Q: The target is a bacterial cytochrome c, possibly one domain of it: MKKHIKLLTISSVLALTTWGAVSFAHSEHFTKNTRSAEQSYDFRTSTMSIYKWYLSPMGAMVKGKTEFNAKAFAQYAAGLEAIATINLLEGFPKESGEDHVDDSDAKEKIWSHWEDFETKYKNLQQEAKKLVATTKTGKEADIKAQFKKTAGACAACHKEYKTK

The starting binder is a nanobody: QVQLQESGGGLVQAGGSLRLSCAASGRTDDIDEMGWYRQAPGKERELVATIFLGIVEDYADSVRGRFTIARDNAKNTVYLQMNSLNPEDTAVYYCNAGDSFGFPKKGGDYWGQGTQVTVSS

The two are predicted to dock like this:
């Protein structure tokens, strides 16, 4: 008859399992964010800052501001290609340009010319790949020439789609 | 933070040449593009030429083949060589410098005060 008294003390263990469920419910508030025009603006401007980080040292070497260093150039080129794998176009939803986001200089014509905008970004991605390949086998002159083409792909998009 | 000083404007006969200069001073570390824009009386300001990262040149169609943009790295100066000038090139020419790494945000551009170019027939 001592076996029936121990079953009444198990009721307190069930209270601890409901405490775990409450903790799970609190975590949902931090994971259910939606993307707005402002969030998309933040994403694309942050992405461009990372592009600048990798392009600027290579540009300095090409224009003779710093000494050319093939090993460092190859490392910067690899970083540029890595960032070029990001889908930057996701950061340009409709109604997120200069007429909708106060700090944006993204021209509204991006969305009426989307196919051209997309083509220009894909061309940048291709030129970044070529740059990495060139850093592996090319002479200094070849690397500099390919960097000029890669930088030209950046400028082509900005010329058409960035307000001055 | 960045100051741009243009020089080299003036009066020239049709078919002649001029060279404009733009010297940048101040905090220029973030400047990755320089260029020239022009504004004729009664018209909007238009692009003439740009140089990105000191190495990528681009030109308006109306000046391609006649104008050349070049950079002197040692002097932090860009030049616009203007050849075969015609009266339609008459305008105020403005130097521009900025950060153009696709920061799709307003600001960060600097403008000179402009230099007059007048081409007489």
């Amino acid at each position: 008859m001592k076996k029936h008294i121990k079953l009444l003390t198990i009721s307190s263990v069930l209270a601890l399992t409901t405490w775990g469920a409450v903790s799970f419910a609190h975590s949902e508030h931090f994971t259910k964010n939606t993307r707005s025009a402002e969030q998309s603006y933040d994403f694309r401007t942050s992405t461009m800052s990372i592009y600048k980080w990798y392009l600027s040292p290579m540009g300095a070497m090409v224009k003779g501001k710093t000494e050319f260093n093939a090993k460092a150039f190859a490392q910067y080129a690899a970083g540029l290609e890595a960032i070029a794998t990001i889908n930057l176009l996701e950061g340009f939803p409709k109604e997120s340009g200069e007429d909708h986001v106060d700090d944006s200089d993204a021209k509204e014509k991006i969305w009426s010319h989307w196919e051209d905008f997309e083509t220009k970004y894909k061309n940048l991605q291709q030129e970044a790949k070529k740059l990495v390949a060139t850093t592996k086998t090319g002479k200094e002159a070849d690397i500099k020439a390919q960097f000029k083409k890669t930088a030209g792909a950046c400028a082509a998009c900005h010329k058409e789609y960035k307000t001055k | 933070q960045v100051q741009l000083q243009e020089s080299g404007g003036g009066l020239v006969q049709a078919g002649g040449s001029l060279r404009l200069s733009c010297a940048a001073s101040g905090r220029t570390d973030d400047i990755d593009e320089m260029g020239w824009y022009r504004q004729a009386p009664g018209k909007e300001r238009e692009l003439v030429a740009t140089i990105f990262l000191g190495i990528v040149e681009d030109y308006a169609d109306s000046v391609r083949g006649r104008f050349t943009i070049a950079r002197d790295n040692a002097k932090n100066t860009v030049y616009l060589q203007m050849n075969s000038l015609n009266p339609e090139d008459t305008a105020v020419y403005y130097c521009n410098a900025g950060d153009s790494f696709g920061f799709p945000k307003k600001g960060g551009d600097y403008w000179g005060q402009g230099t007059q170019v007048t081409v007489s027939s």

Where does it sit?

A: Its CDR2 loop covers a helical patch around target Val62, Phe147 and Ala151, while CDR3 reaches target Thr45 and Asp103. Binder acids pair with target Lys52, Lys159 and Lys164. All structures and binding changes here are computed, not measured. Numbering runs sequentially along each chain, not by an antibody scheme.

Q: What do the binder substitutions Ile55Ser, Asp99Glu and Phe103Asp do?

A: Ile55 rests against target Val62, Phe147 and Lys148, Asp99 pairs with Lys52, and Phe103 touches Ser49. The design comes out far behind in the prediction. Glu99 keeps the salt bridge, but Ser55 retains only Lys148 and Asp103 hardly reaches Ser49, suggesting a cost from lost hydrophobic contact.

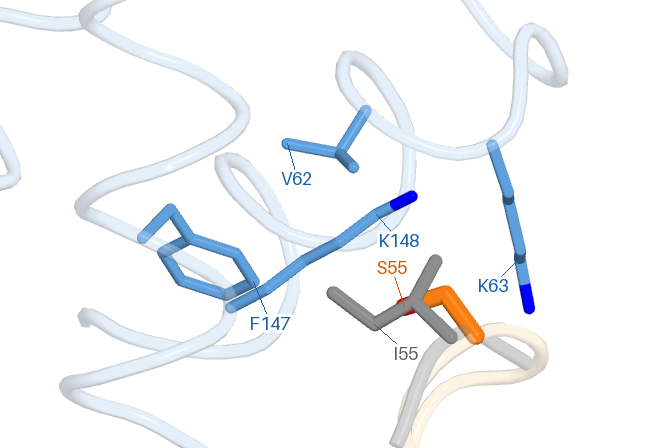
Ile55Ser near target Val62, Phe147 and Lys148, with the old side chain gray, the new orange and target residues blue. Dashes in these pictures mark polar contacts in a single prediction; a bond that most other predictions lack is treated as absent in the text.

Q: And Phe52Tyr alone?

A: Phe52 lies on target Ala151 and Ala155. The substitution is predicted to be neutral, so the start remains the current lead. Tyrosine keeps both contacts and adds target Cys154; either ring seems to fit.

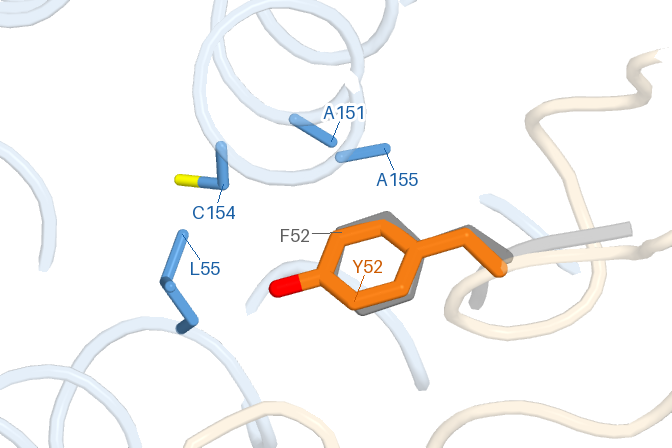
Phe52Tyr beside target Ala151, Cys154 and Ala155.

Q: What about Asn96Lys, Gly102Gln and Phe103Tyr?

A: Asn96 hydrogen-bonds to target Lys164, Gly102 has no lasting partner, and Phe103 touches Ser49. This design comes out level and is not kept. Tyr103 reaches target Tyr41 and Thr45, and two salt bridges form elsewhere, perhaps offsetting two lost at Lys164.

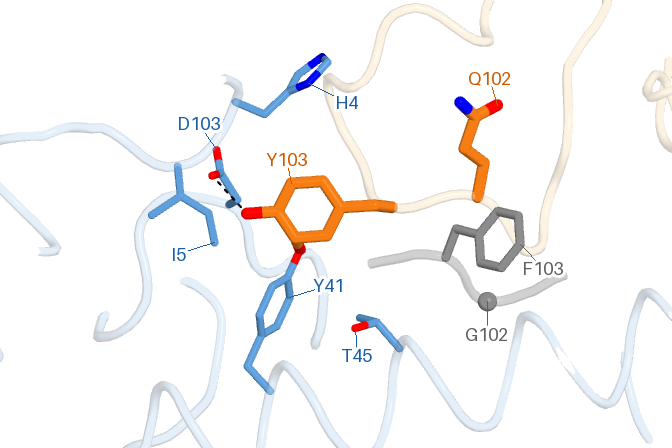
Phe103Tyr and Gly102Gln near target Tyr41 and Thr45, with the old binder overlaid on the new pose.

Q: How do Glu33Asn, Leu53Ile and Asn96Val fare?

A: Glu33 and Asn96 both hold target Lys164, while Leu53 contacts Phe147. The combination is predicted to be deleterious. Ile53 adds target Ala151, but binder positions 33, 96 and 109 all lose their bonds to Lys164, a plausible cause.

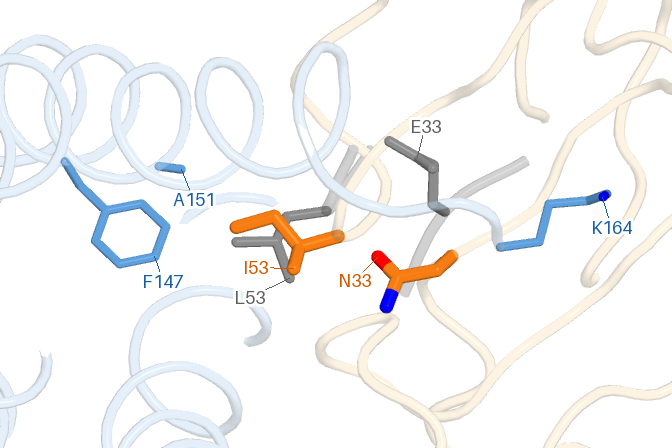
Leu53Ile and Glu33Asn with target Phe147, Ala151 and Lys164.

Q: What of Ile55Thr, Pro104Ser and Lys105Gln?

A: Ile55 sits on the target's Val62 and Phe147 patch, Pro104 on Thr45, and Lys105 on Asp103. The design falls far behind in the prediction. It cannot be placed reliably, so contacts offer no explanation.

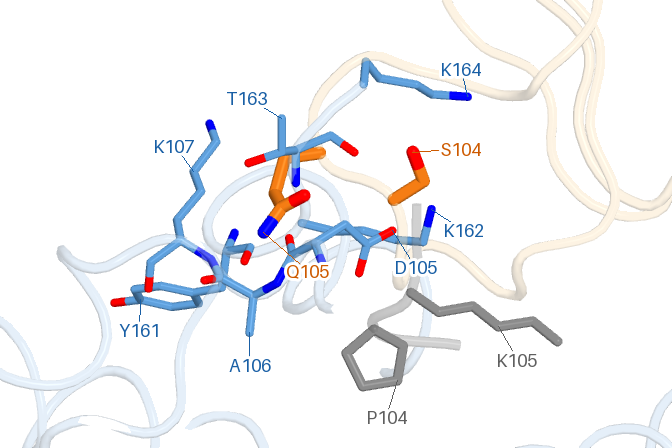
Lys105Gln and Pro104Ser overlaid on the earlier pose, near target Asp105, Tyr161 and Lys162.

Q: And Leu53Asp, Asp99Trp and Lys105Asn?

A: The original residues meet target Phe147, Lys52 and Asp103, respectively. Together the substitutions are predicted to be strongly deleterious. With no trustworthy pose, blaming a charge beside Phe147 or a missing salt bridge is conjecture.

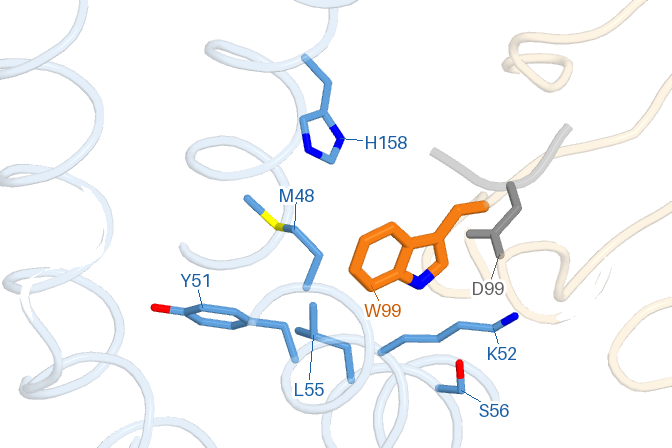
Asp99Trp near target Tyr51, Lys52 and Leu55.

Q: What does Asp109Asn do?

A: Asp109 forms a salt bridge with target Lys164. The substitution is predicted to be beneficial, making this design the current lead. Asn109 only grazes that lysine, while binder Pro104 gains target Asp105 and binder Lys105 bonds to the backbone of target Ser104. Removing the charge may let CDR3 settle differently.

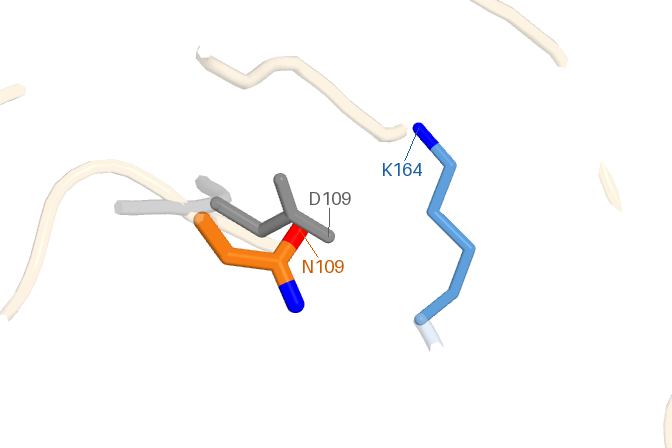
Asp109Asn beside target Lys164.

Q: From there, what about Asp32Asn, Pro104Ala and Asn109Arg?

A: Asp32 and Asn109 brush target Lys52 and Lys164, and Pro104 leans on Asp105. This design comes out far behind in the prediction. Ala104 makes little contact, Arg109 has no stable partner, and binder Asn96 loses its bond to Lys164. Added positive charge may suit this lysine-rich surface poorly.

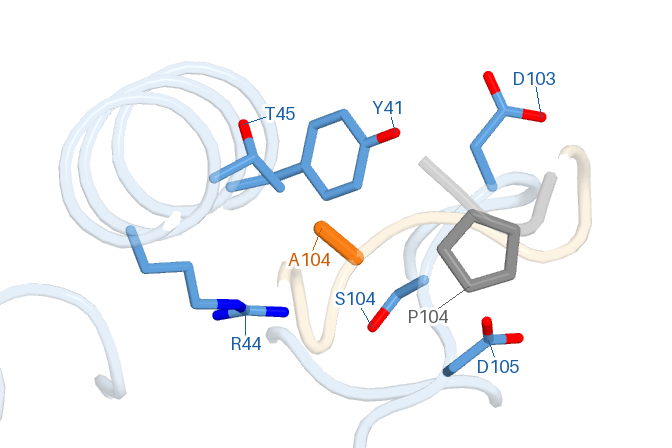
Pro104Ala near target Asp103, Ser104 and Asp105, with the old binder overlaid on the new pose.

Q: And Ile55Val, Phe103Trp and Pro104Ser?

A: Ile55 contacts target Val62, Lys63, Phe147 and Lys148; Phe103 skims target Asp105, where Pro104 rests. The design comes out ahead in the prediction and becomes the current lead. Val55 keeps the same partners. Trp103 nestles among target Met48, Phe92, Ala106, Cys157, His158, Tyr161 and Lys162, hydrogen-bonding to His158. Binder Ser104 bonds to target Tyr41 and Asp105. The large indole plausibly fills a partly hydrophobic pocket, though its contribution is not isolated.

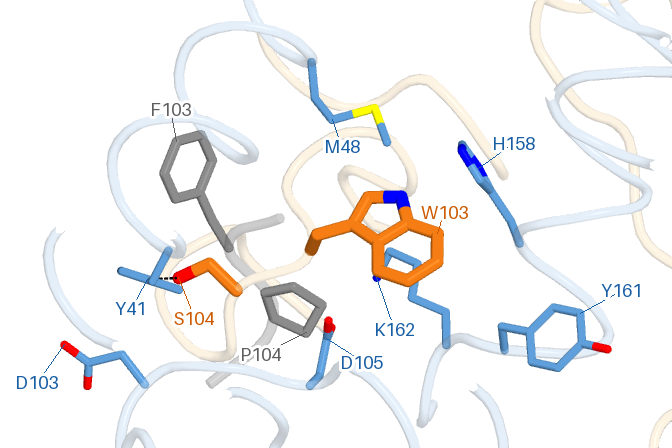
Phe103Trp and Pro104Ser among target Tyr41, Met48, His158 and Tyr161, with the old binder overlaid on the new pose.

Q: What happens with Asp30Thr, Phe52Tyr and Phe101Ile?

A: Asp30 bonds through its backbone to target Lys52, Phe52 covers Ala151, Cys154 and Ala155, and Phe101 meets Tyr51, Lys52 and Leu55. The set is predicted to be neutral and is dropped. Thr30 keeps the backbone bond, Tyr52 adds target His158, and Ile101 contacts Met48 and Lys52, apparently an even trade.

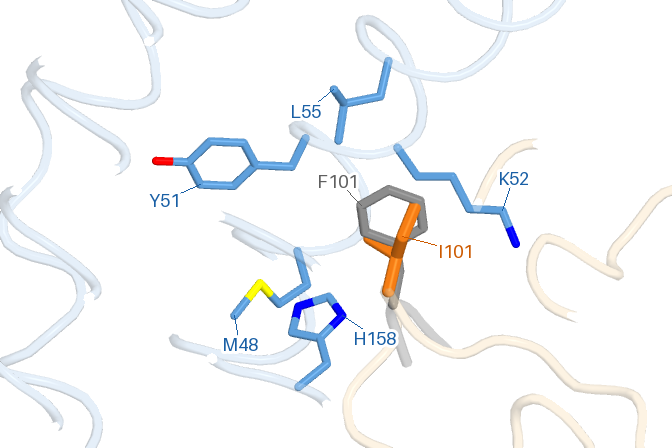
Phe101Ile near target Met48, Tyr51, Lys52 and Leu55.

Q: How about Asp32Ile, Gly102Asp and Lys106Pro?

A: Asp32 and Lys106 form salt bridges with target Lys52 and Asp103, while Gly102 grazes Thr45. The prediction puts this design far behind. Both bridges vanish, the new aspartate makes only glancing contacts, and binder Ser104 loses two hydrogen bonds. Proline, which lacks a backbone NH, may also distort the loop.

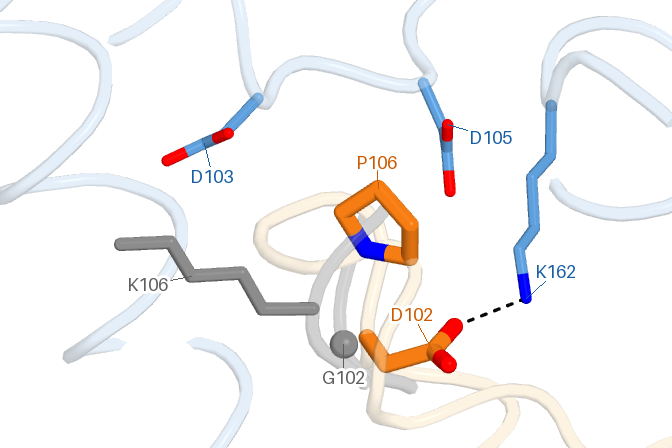
Lys106Pro and Gly102Asp near target Asp103, Asp105 and Lys162.

Q: And Glu33His, Phe52Tyr and Asp99Asn?

A: The two acids pair with target Lys164 and Lys52, and Phe52 lies by Ala151, Cys154 and Ala155. These substitutions are predicted to be deleterious. His33 loses its partner, Asn99 holds Lys52 by just a hydrogen bond, and Tyr52 trades Ala151 for a bond to target His158. Since Phe52Tyr alone is neutral in the starting design, the lost charge pairs are likelier causes.

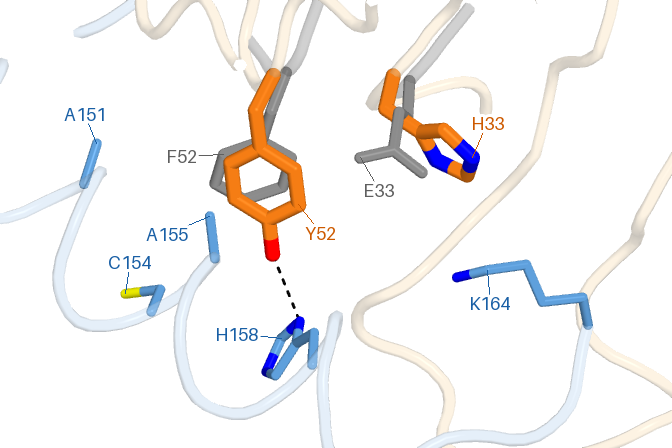
Phe52Tyr and Glu33His with target Cys154, Ala155, His158 and Lys164.

Q: What does Ser104Gly do by itself?

A: Binder Ser104 touches and hydrogen-bonds to target Tyr41, and its backbone bonds to Asp105. Glycine comes out behind in the prediction. It makes only a backbone bond to Tyr41, and binder Lys106 loses its salt bridge to target Asp103. Serine probably helps brace the loop.

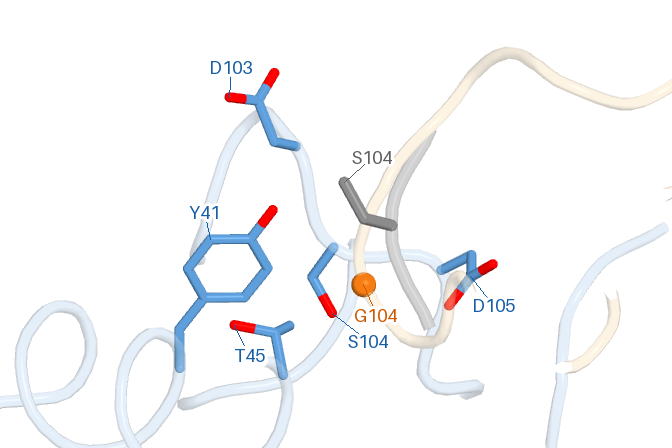
Ser104Gly near target Tyr41, Asp103 and Asp105.

Q: What of Asp32Gly, Val55Ile and Asp58Thr?

A: Asp32 and Asp58 pair with target Lys52 and Lys159, while Val55 occupies the Val62 patch. The design is predicted to be neutral, and the current lead stands. Both bridges go, but Ile55 reaches target Gly59 and Thr58 still touches Lys159. New packing elsewhere may compensate.

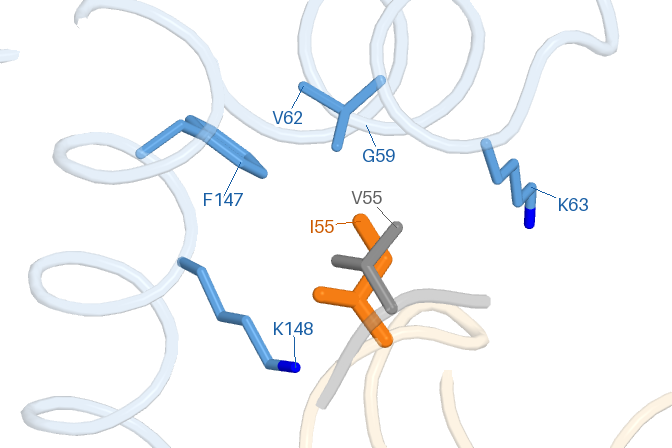
Val55Ile among target Gly59, Val62, Phe147 and Lys148.

Q: And Asp29Ser, Gly102Ser and Lys106Arg?

A: Asp29 has no regular partner, Gly102 skims target Thr45, and Lys106 pairs with Asp103. The combination is predicted to be beneficial and is kept. Arg106 preserves the salt bridge, the serines add no contacts, and binder Trp111 now meets target Lys164. These small differences do not clearly explain the gain.

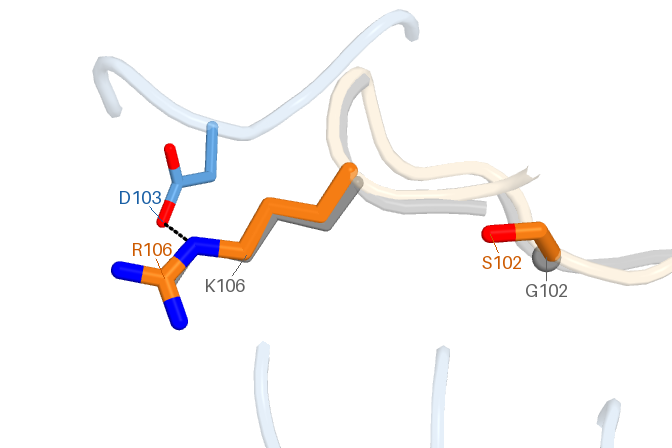
Lys106Arg and Gly102Ser with target Asp103.

Q: Which design is best overall?

A: That one, far ahead of the start in the prediction and with a confidently modelled interface. It carries Asp29Ser, Ile55Val, Gly102Ser, Phe103Trp, Pro104Ser, Lys106Arg and Asp109Asn: QVQLQESGGGLVQAGGSLRLSCAASGRTSDIDEMGWYRQAPGKERELVATIFLGVVEDYADSVRGRFTIARDNAKNTVYLQMNSLNPEDTAVYYCNAGDSFSWSKRGGNYWGQGTQVTVSS

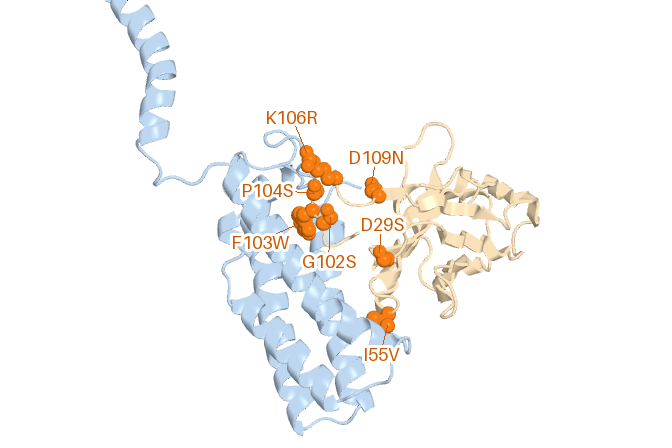
The final complex, with the target pale blue, the binder pale orange and side chains that differ from the start as orange spheres.

Q: What does this target want from a binder?

A: The predictions favor hydrophobic contact in two places. In CDR2, that means an aromatic ring at 52, with leucine at 53 and valine or isoleucine at 55 against target Phe147. In CDR3, it means tryptophan at 103 near target Met48 and His158, supported by a hydrogen-bonding serine at 104.

Around these, they favor a positive side chain at 106 for target Asp103, acids at 33 and 99 for target Lys164 and Lys52, and neutral asparagine over aspartate at 109, so not every salt bridge helps.

They disfavor glycine in place of serine at 104. Polar residues at 55, aspartate at 53, proline at 106 and arginine at 109 also look risky, although each appears only alongside other substitutions.